# Mutating a minibinder against RimM

The target is ribosome maturation factor RimM from Actinomycetota.

Target sequence: MEYVVARVGRPHGVRGEVTVEVRTDDPDTRFAPGAVLRTDPDRGPLTVATARWHNGTLLLTFQGVEDRTAVEGLRNTRLVVDLDDEADPDDDAWYPHQLQGLAAVTTTGTPLGTVKDLLTGGAQDVLVVTGTDGREVLVPFVTPLVPRVDVKRGKVVLSPPGGLFVELPGEPEE

Starting binder: SKKLMEELEKEFEKYKKEIEEKLKGVPPDDKVRALYEITKKIGKKNGYSQLMIQMLYIRFVDYFAPENGFRVEKFRRKHR

Modelled complex:
């Protein structure tokens, strides 16, 4: 299973550096020189040549990618790794496929539906929930809306804005 | 569909600058909820389907609040 660890941002200078939007809690390991990353959209694997921090922003270069046109072509490319060699499932970590079938509930326990999928590789990770009415609800997979994932208890706790789920109506329409 | 995605990007670009101004002064942790209220108003004004509202909302969250969204690496913590 593949996961996004960064999104390539803007070119920095003329020496092949790009900013990256980090999506891993261990960027120093994931982007160490020599690391091989897959791309989405698929532009072939990229090997990190250099990595440095500048004012809280991670700057990468890739082996063989020095041309300004090639660097510009990487903008908005997602850097992806394969998790199939991941550790023992008895640890506190869990895979996105473990989310399928979990009960979706509010912070107060109100049933919202069942998790169908977690969509990755797009612009934003999206939790797909089949609501109690059978319709699919797309929930941005972000901490303010998904405060807790409890695979061991078979549930995901959501705090959605009013109106996103039919079970939680929003403000009246104007 | 290809037509829906083109309309999505067109509406995203149309409102991007307005949303930047509306988010001015909004704490980073509150942006996600503020973006849904903004997206609902845009949807009401334009008569968008619930699907279009949800897709537009996702697009705005990705652009304006990316720092709030990352959960995938939790699965990979033990592999560092």

All structures and binding outcomes here are computed predictions, and none has been measured.

## R71K and H79N

Compared with the starting binder, R71K plus H79N produces far looser predicted binding. Both sit in the binder's C-terminal tail, where Arg71 rests against target Phe141 and His79 grazes target Tyr95. The mutant has no reliable pose, so its contacts can't explain the drop. The start remains the running best.

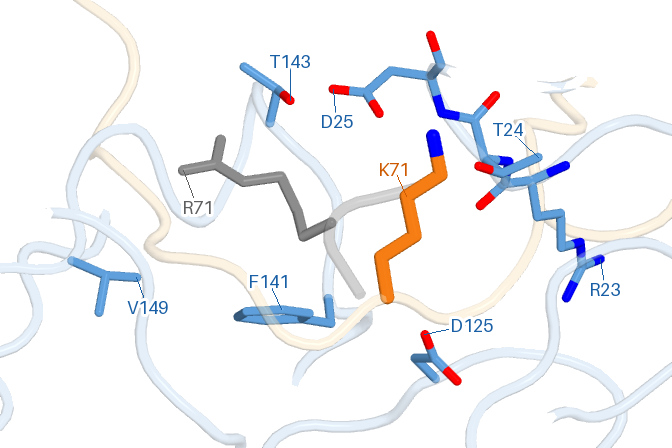
R71K near target Phe141 and Thr143, with the mutant overlaid on the earlier pose (old side chain gray, new orange, target residues blue). In every panel, a dashed line is a polar contact in that particular model; some don't hold up in repeat predictions, and the text doesn't count them.

## Y36W and Q50H

For the binder carrying Y36W and Q50H, predicted association is favored over the running best. On helix 2, Trp36 keeps the tyrosine's contacts with target Pro161, Gly163 and Leu164 and adds a hydrogen bond to the Gly162 backbone. Glycines leave backbone accessible, which plausibly suits a broad ring with an NH donor.

On helix 3, Gln50 only brushes target Gly163, whereas His50 lies against Leu168. The pose shifts, and binder Gln54 loses target Leu164. Either mutation could drive the gain, and both carry forward.

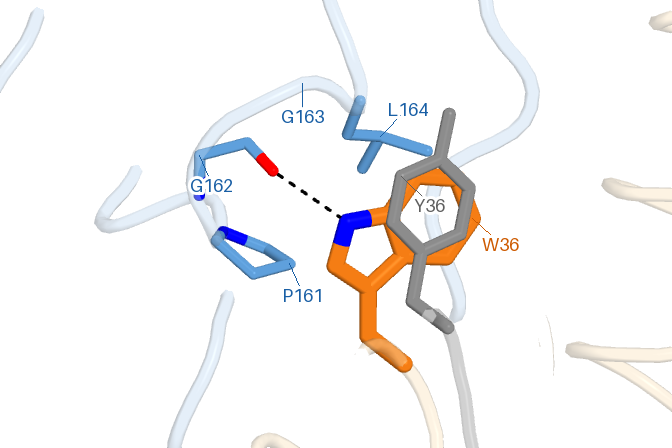
Y36W beside target Pro161, Gly162, Gly163 and Leu164.

## R33H, K44R and K78R

Together, R33H, K44R and K78R are predicted to disfavor binding. Arg33, on helix 2, hydrogen-bonds to target Ser159 and the backbones of Pro144 and Ser159. His33 retains only the Ser159 backbone bond and leans on Leu145 and Pro161.

Binder positions 44 and 78 gain contacts as the pose moves: Arg44 forms a salt bridge with target Glu173, and Arg78 skims Glu86. These apparently don't compensate, and the mutant is dropped.

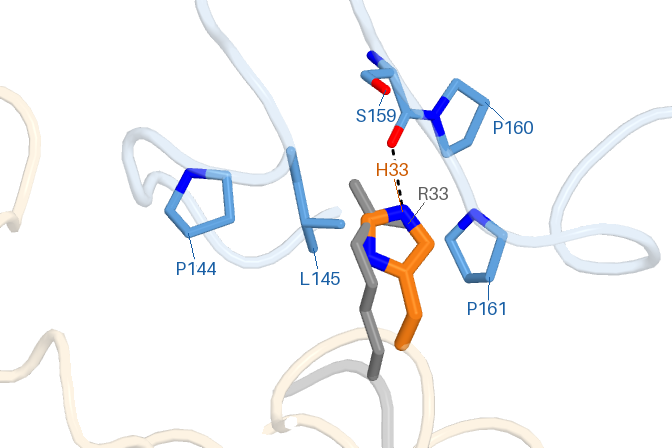
R33H among target Pro144, Leu145, Ser159 and Pro161.

## R33H and K78R

R33H with K78R gives looser predicted binding than the running best. The pose shifts, and neither His33 nor Arg78 holds a steady contact. Losing Arg33's hydrogen bonds is a plausible cost, though the pair isn't separated. Neither is kept.

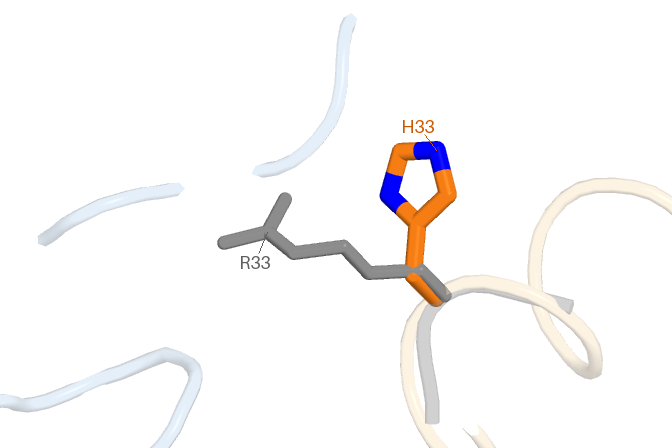
R33H with the old binder overlaid on the new pose, and no target residue close enough to draw.

## W36F, Q54M and D62V

With W36F, Q54M and D62V, modelled association is heavily disfavored relative to the running best. No dependable pose emerges. Phenylalanine lacks the donor Trp36 offers target Gly162, and methionine cannot reproduce Gln54's bond to the target Leu138 backbone. Valine replaces Asp62 beside target Ala123 and Gln124. The lost hydrogen bonds are reasonable suspects, and all three mutations are discarded.

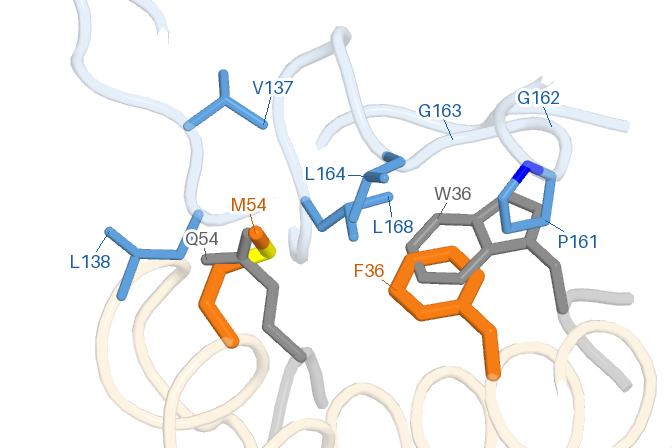
W36F and Q54M near target Leu138 and Pro161 through Leu164.

## E37Y and F75V

E37Y and F75V strongly disfavor binding in the prediction. On helix 2, Glu37 just reaches target Gly162, while Tyr37 bonds to that backbone and contacts Pro161. In the tail, Phe75 has no steady partner and Val75 grazes target Trp94. The pose shifts and binder His50 loses target Leu168, but these contacts hardly explain so large a drop. The running best stands.

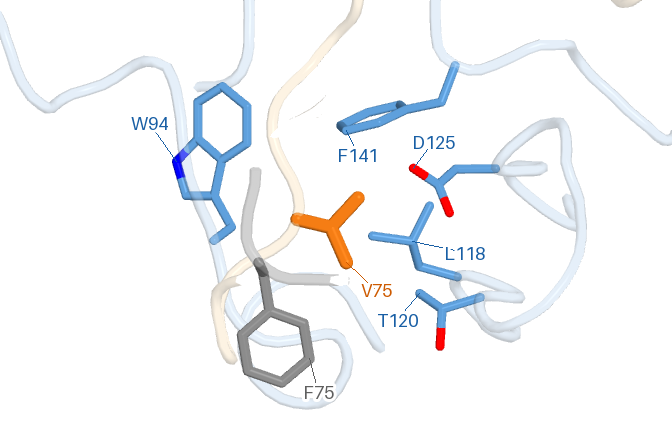
F75V near target Trp94 and Phe141, with the old binder overlaid on the new pose.

## Y57R, F70A and R76K

Y57R, F70A and R76K produce much looser computed binding than the running best, leaving no trustworthy pose. Tyr57, on helix 3, covers target Pro140 and Leu145, and tail residue Phe70 meets target Phe141. Arg76 has no stable contact. Replacing those rings with a charge and a methyl group probably strips away useful nonpolar packing. None is retained.

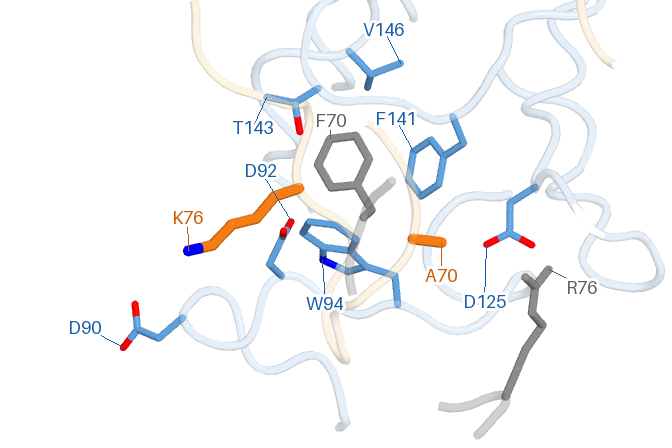
R76K and F70A overlaid on the earlier pose, near target Asp92, Trp94 and Phe141.

## R33K and R76L

For the R33K and R76L mutant, predicted association is less favorable than for the running best. Lys33 bonds to target Ser159 and touches Leu145, but loses arginine's bonds to the Pro144 and Ser159 backbones. Leu76 gains just a glancing contact with target Tyr95 in a shifted pose. Keeping the charge at 33 may not replace arginine's geometry. The pair is dropped.

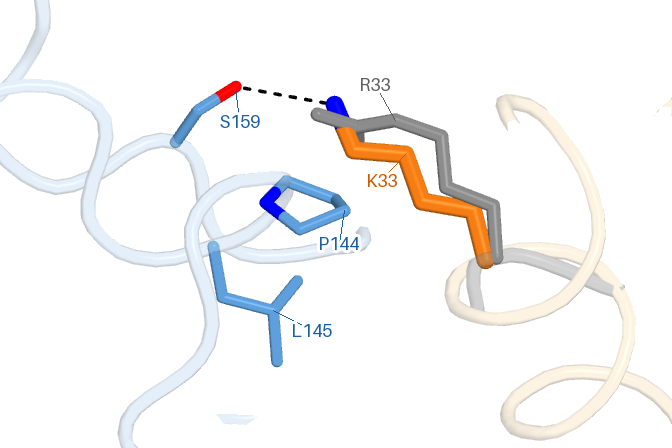
R33K beside target Pro144, Leu145 and Ser159, with the old binder overlaid on the new pose.

## D62A and P66R

D62A and P66R favor predicted binding. On helix 3, Ala62 keeps the aspartate's contact with target Ala123 but gives up Gln124. Loop position 66 has no steady contact as proline or arginine.

The binder resettles: His50 bonds to the target Leu164 backbone, Gln54 regains Leu164, and Val61 reaches Gln124. Binder Val32 and His50 lose target Val142 and Leu168, respectively. A smaller, uncharged residue at 62 may ease the fit, or removing proline may free the loop. Both join the running best.

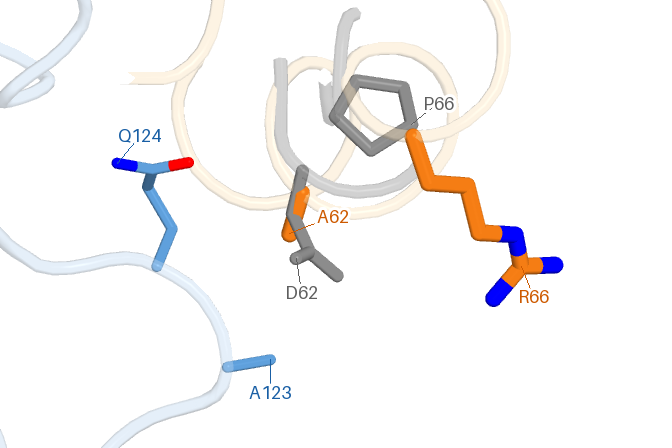
D62A and P66R, shown with target Ala123 and Gln124.

## E37L and V72M

E37L plus V72M yields looser predicted binding than the running best. Leu37 loses glutamate's faint contact with target Gly162, while tail residue Met72 meets Val142 as valine does. The cost may lie in the accompanying pose shift: binder Lys40 and Arg76 lose hydrogen bonds to the target Gly162 and Trp94 backbones, and His79 leaves target Asp25. Neither mutation stays.

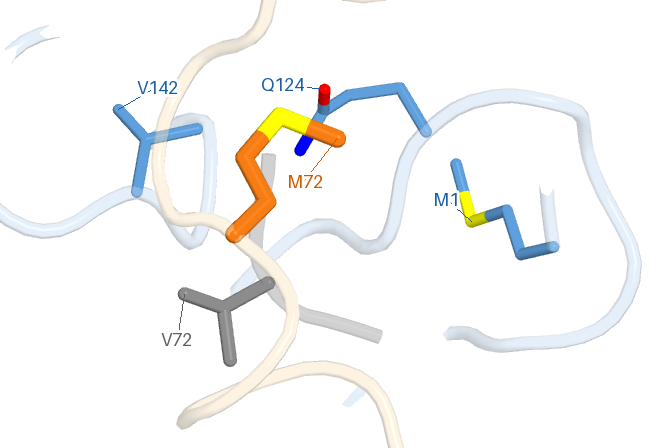
V72M near target Gln124 and Val142, with the old binder overlaid on the new pose.

## R33Q and V72I

With R33Q and V72I, computed association is disfavored relative to the running best. Gln33 rests on target Pro161 without arginine's bonds to Ser159. Ile72 adds target Pro144 to its Val142 contact. Binder Phe75 gains packing with target Trp94, while Val61 loses Gln124. The added packing seemingly fails to offset the losses, so the mutant is set aside.

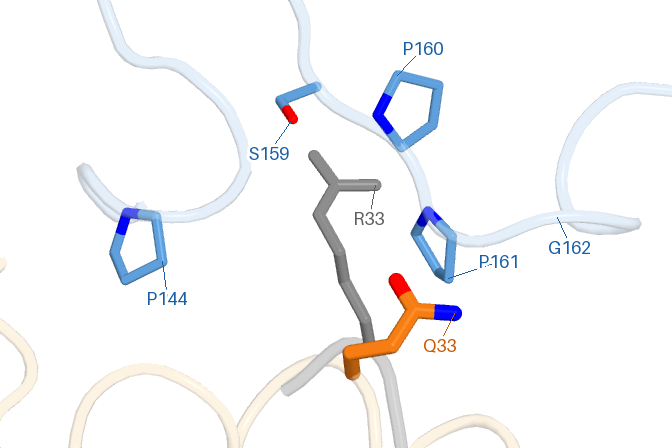
R33Q near target Pro144, Ser159 and Pro161.

## R33H and R71K

R33H and R71K have a roughly neutral influence on predicted binding. His33 keeps the bond to the target Ser159 backbone and trades the side-chain bond for contact with Leu145 and Pro161. Lys71 gives up only a slight touch on target Thr143. Arg33 is evidently replaceable in this background, although histidine makes similar contacts in an earlier mutant that fares worse. The running best is unchanged.

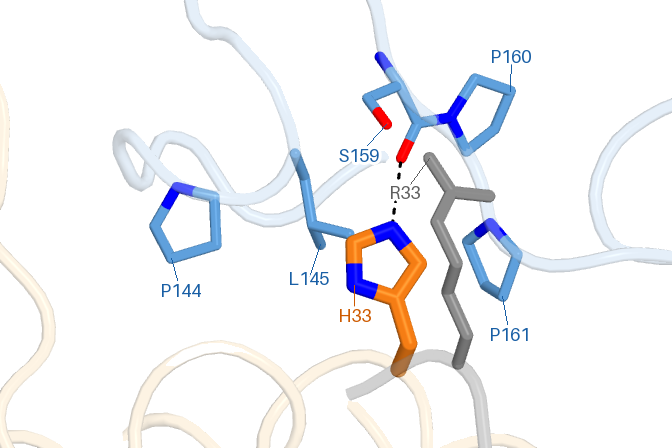
R33H against target Leu145, Ser159 and Pro161.

## Y57F, F75K and K78R

Y57F, F75K and K78R produce tighter predicted binding than the running best. Phe57 preserves the contacts with target Pro140 and Leu145, so the hydroxyl looks dispensable.

The tail changes more. Where Phe75 only grazes target Trp94, Lys75 pairs backbone to backbone with Phe141 and lies along Phe141, Val142, Thr143 and Val146. Where Lys78 brushes target Tyr95, Arg78 forms a salt bridge with Asp91 and contacts Ala93, Trp94 and Tyr95. It also takes over the Trp94 backbone pairing from binder Arg76.

Long basic side chains can offer both nonpolar contact and charge pairing, which may suit this surface. K78R also appears in poorer mutants, so its value may depend on context. All three carry forward.

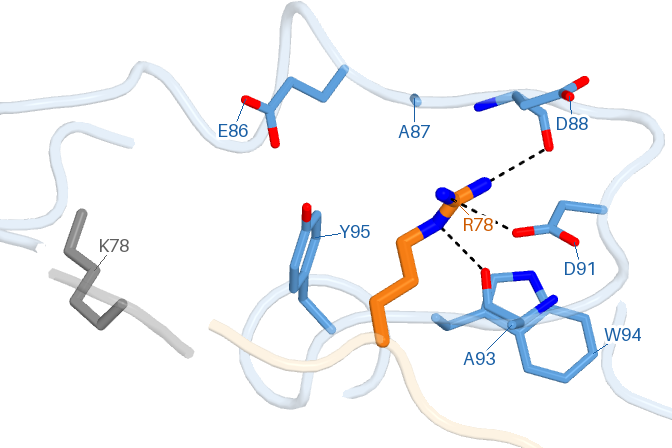
K78R near target Asp91, Ala93, Trp94 and Tyr95, with the old binder overlaid on the new pose.

## K44R, R76L and R80Q

For the binder carrying K44R, R76L and R80Q, predicted association falls below the running best. Arg44 adds only a light touch on target Leu168. Leu76 trades arginine's Asp91 salt bridge and Ala93 contact for target Leu118, Asp125 and Phe141.

Terminal Arg80 nestles against target Tyr3, Leu83, Tyr95 and Pro96, with its backbone bonded to Thr24, Asp25 and Arg30. Gln80 holds none of these in the shifted pose. Binder Glu73 and Lys75 also lose backbone pairing, despite new contacts from Val32 and Lys74. The rearranged tail is the likely cost, and nothing is kept.

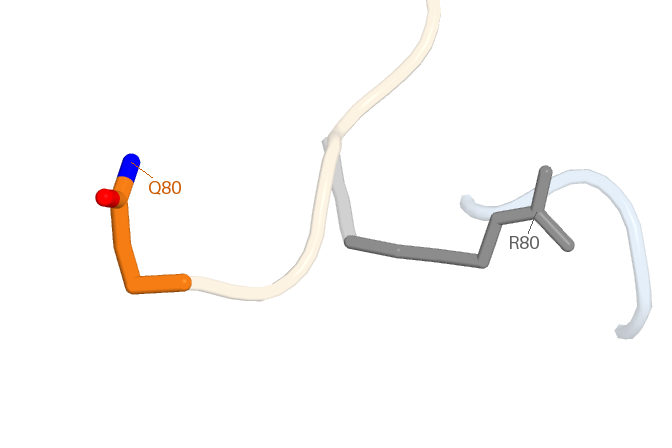
R80Q with the old binder overlaid on the new pose, and no target residue close enough to draw.

## V32M, I58L and H79Y

V32M, I58L and H79Y are computed to disfavor binding. On helix 2, Met32 adds target Val142 to valine's Leu145 contact. On helix 3, Leu58 keeps target Val126, Leu138 and Pro140 but loses Gln124. Tyr79 stays against target Asp26 without histidine's bonds to Asp25 and Arg30.

Binder Lys75 gains bonds to the target Val146 and Pro147 backbones, while Ala62 loses Ala123. Poorer helix packing or weaker tail anchoring could be responsible. The mutant is dropped.

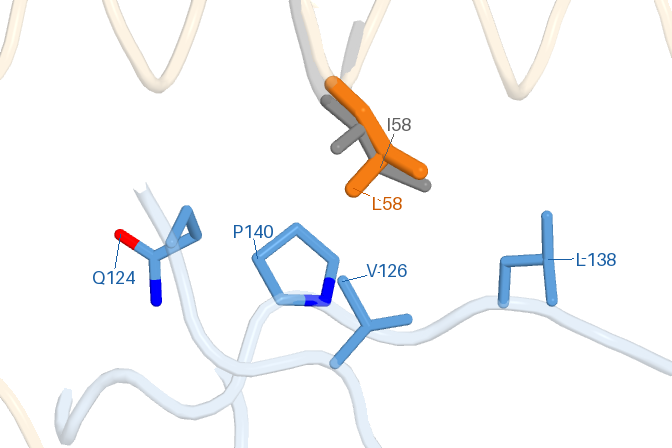
I58L beside target Gln124, Val126, Leu138 and Pro140.

## E73R, R77L and R80L

E73R, R77L and R80L give looser modelled binding than the running best. Arg73 finds a salt bridge with target Asp92 but abandons Glu73's backbone pairing with Thr143. Leu77 loses all of arginine's contacts, including salt bridges to target Asp25 and Asp125. Leu80 touches target Tyr95 and His97 without the former backbone bonds.

As the pose shifts, binder Arg76 regains its pairing with target Trp94, but Arg78 loses its Asp91 bridge and Val72 leaves Pro144. Removing positive charge from this acidic patch probably hurts. None carries forward.

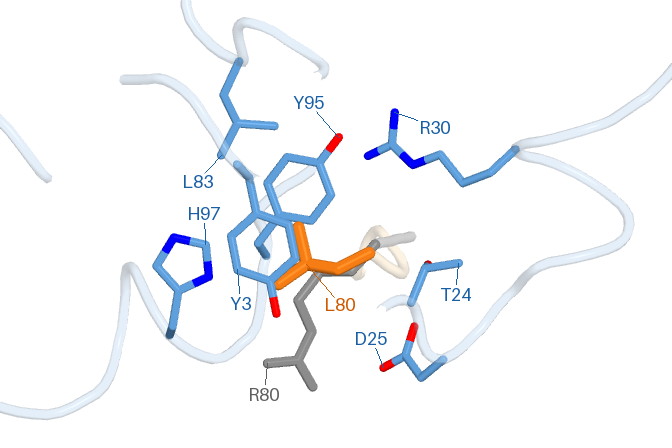
R80L near target Asp25, Arg30, Tyr95 and His97.

## K41R and R80Q

With K41R and R80Q, predicted association is on par with the running best, which stays in place. Position 41, on helix 2, has no steady contact either way. Gln80 reproduces Arg80's packing and backbone bonds. This suggests that the terminal charge is unnecessary, and that glutamine alone doesn't explain the earlier tail rearrangement.

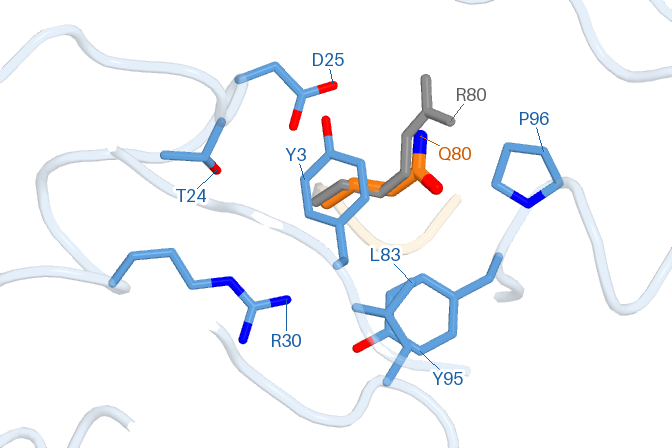
R80Q among target Tyr3, Asp25, Arg30, Leu83, Tyr95 and Pro96.

## The overall best and what RimM favors

The best design carries Y36W, Q50H, Y57F, D62A, P66R, F75K and K78R. It is predicted to bind far better than the start, with a confidently modelled interface.

Final binder: SKKLMEELEKEFEKYKKEIEEKLKGVPPDDKVRALWEITKKIGKKNGYSHLMIQMLFIRFVAYFARENGFRVEKKRRRHR

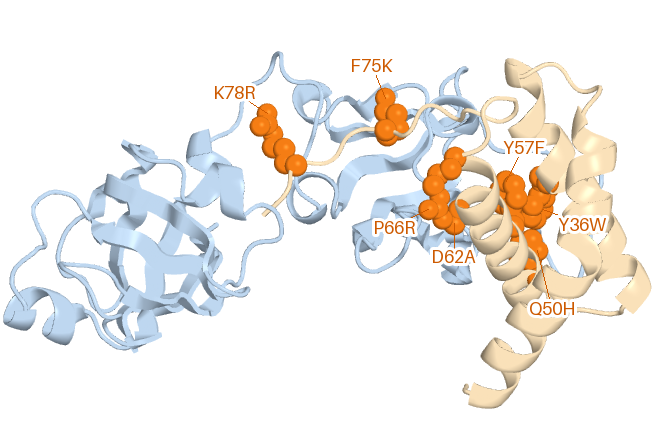
The final complex, with the target pale blue, the binder pale orange and side chains that differ from the start as orange spheres.

The predictions favor a nonpolar helical face, with binder Val32, Phe57, Ile58 and Val61 covering the target patch around Val126, Leu138, Pro140 and Leu145, and a small Ala62 beside Ala123. Hydrogen-bond donors border it: binder Trp36 and Lys40 reach the target Gly162 backbone, His50 that of Leu164, and Gln54 that of Leu138. Arginine is the safest choice at binder position 33, though histidine can be tolerated.

They also favor a basic tail. Binder Glu73, Lys75 and Arg78 pair with target backbone, while Arg76, Arg77 and Arg78 meet the target aspartates at 25, 91 and 125. His79 and either arginine or glutamine at 80 secure the end.

Because every mutant combines mutations, the warnings are tentative. The predictions argue against placing charge at binder position 57, removing the donors at 36 and 54, swapping tail arginines for leucine, or gaining a local contact at the expense of the tail's backbone pairing.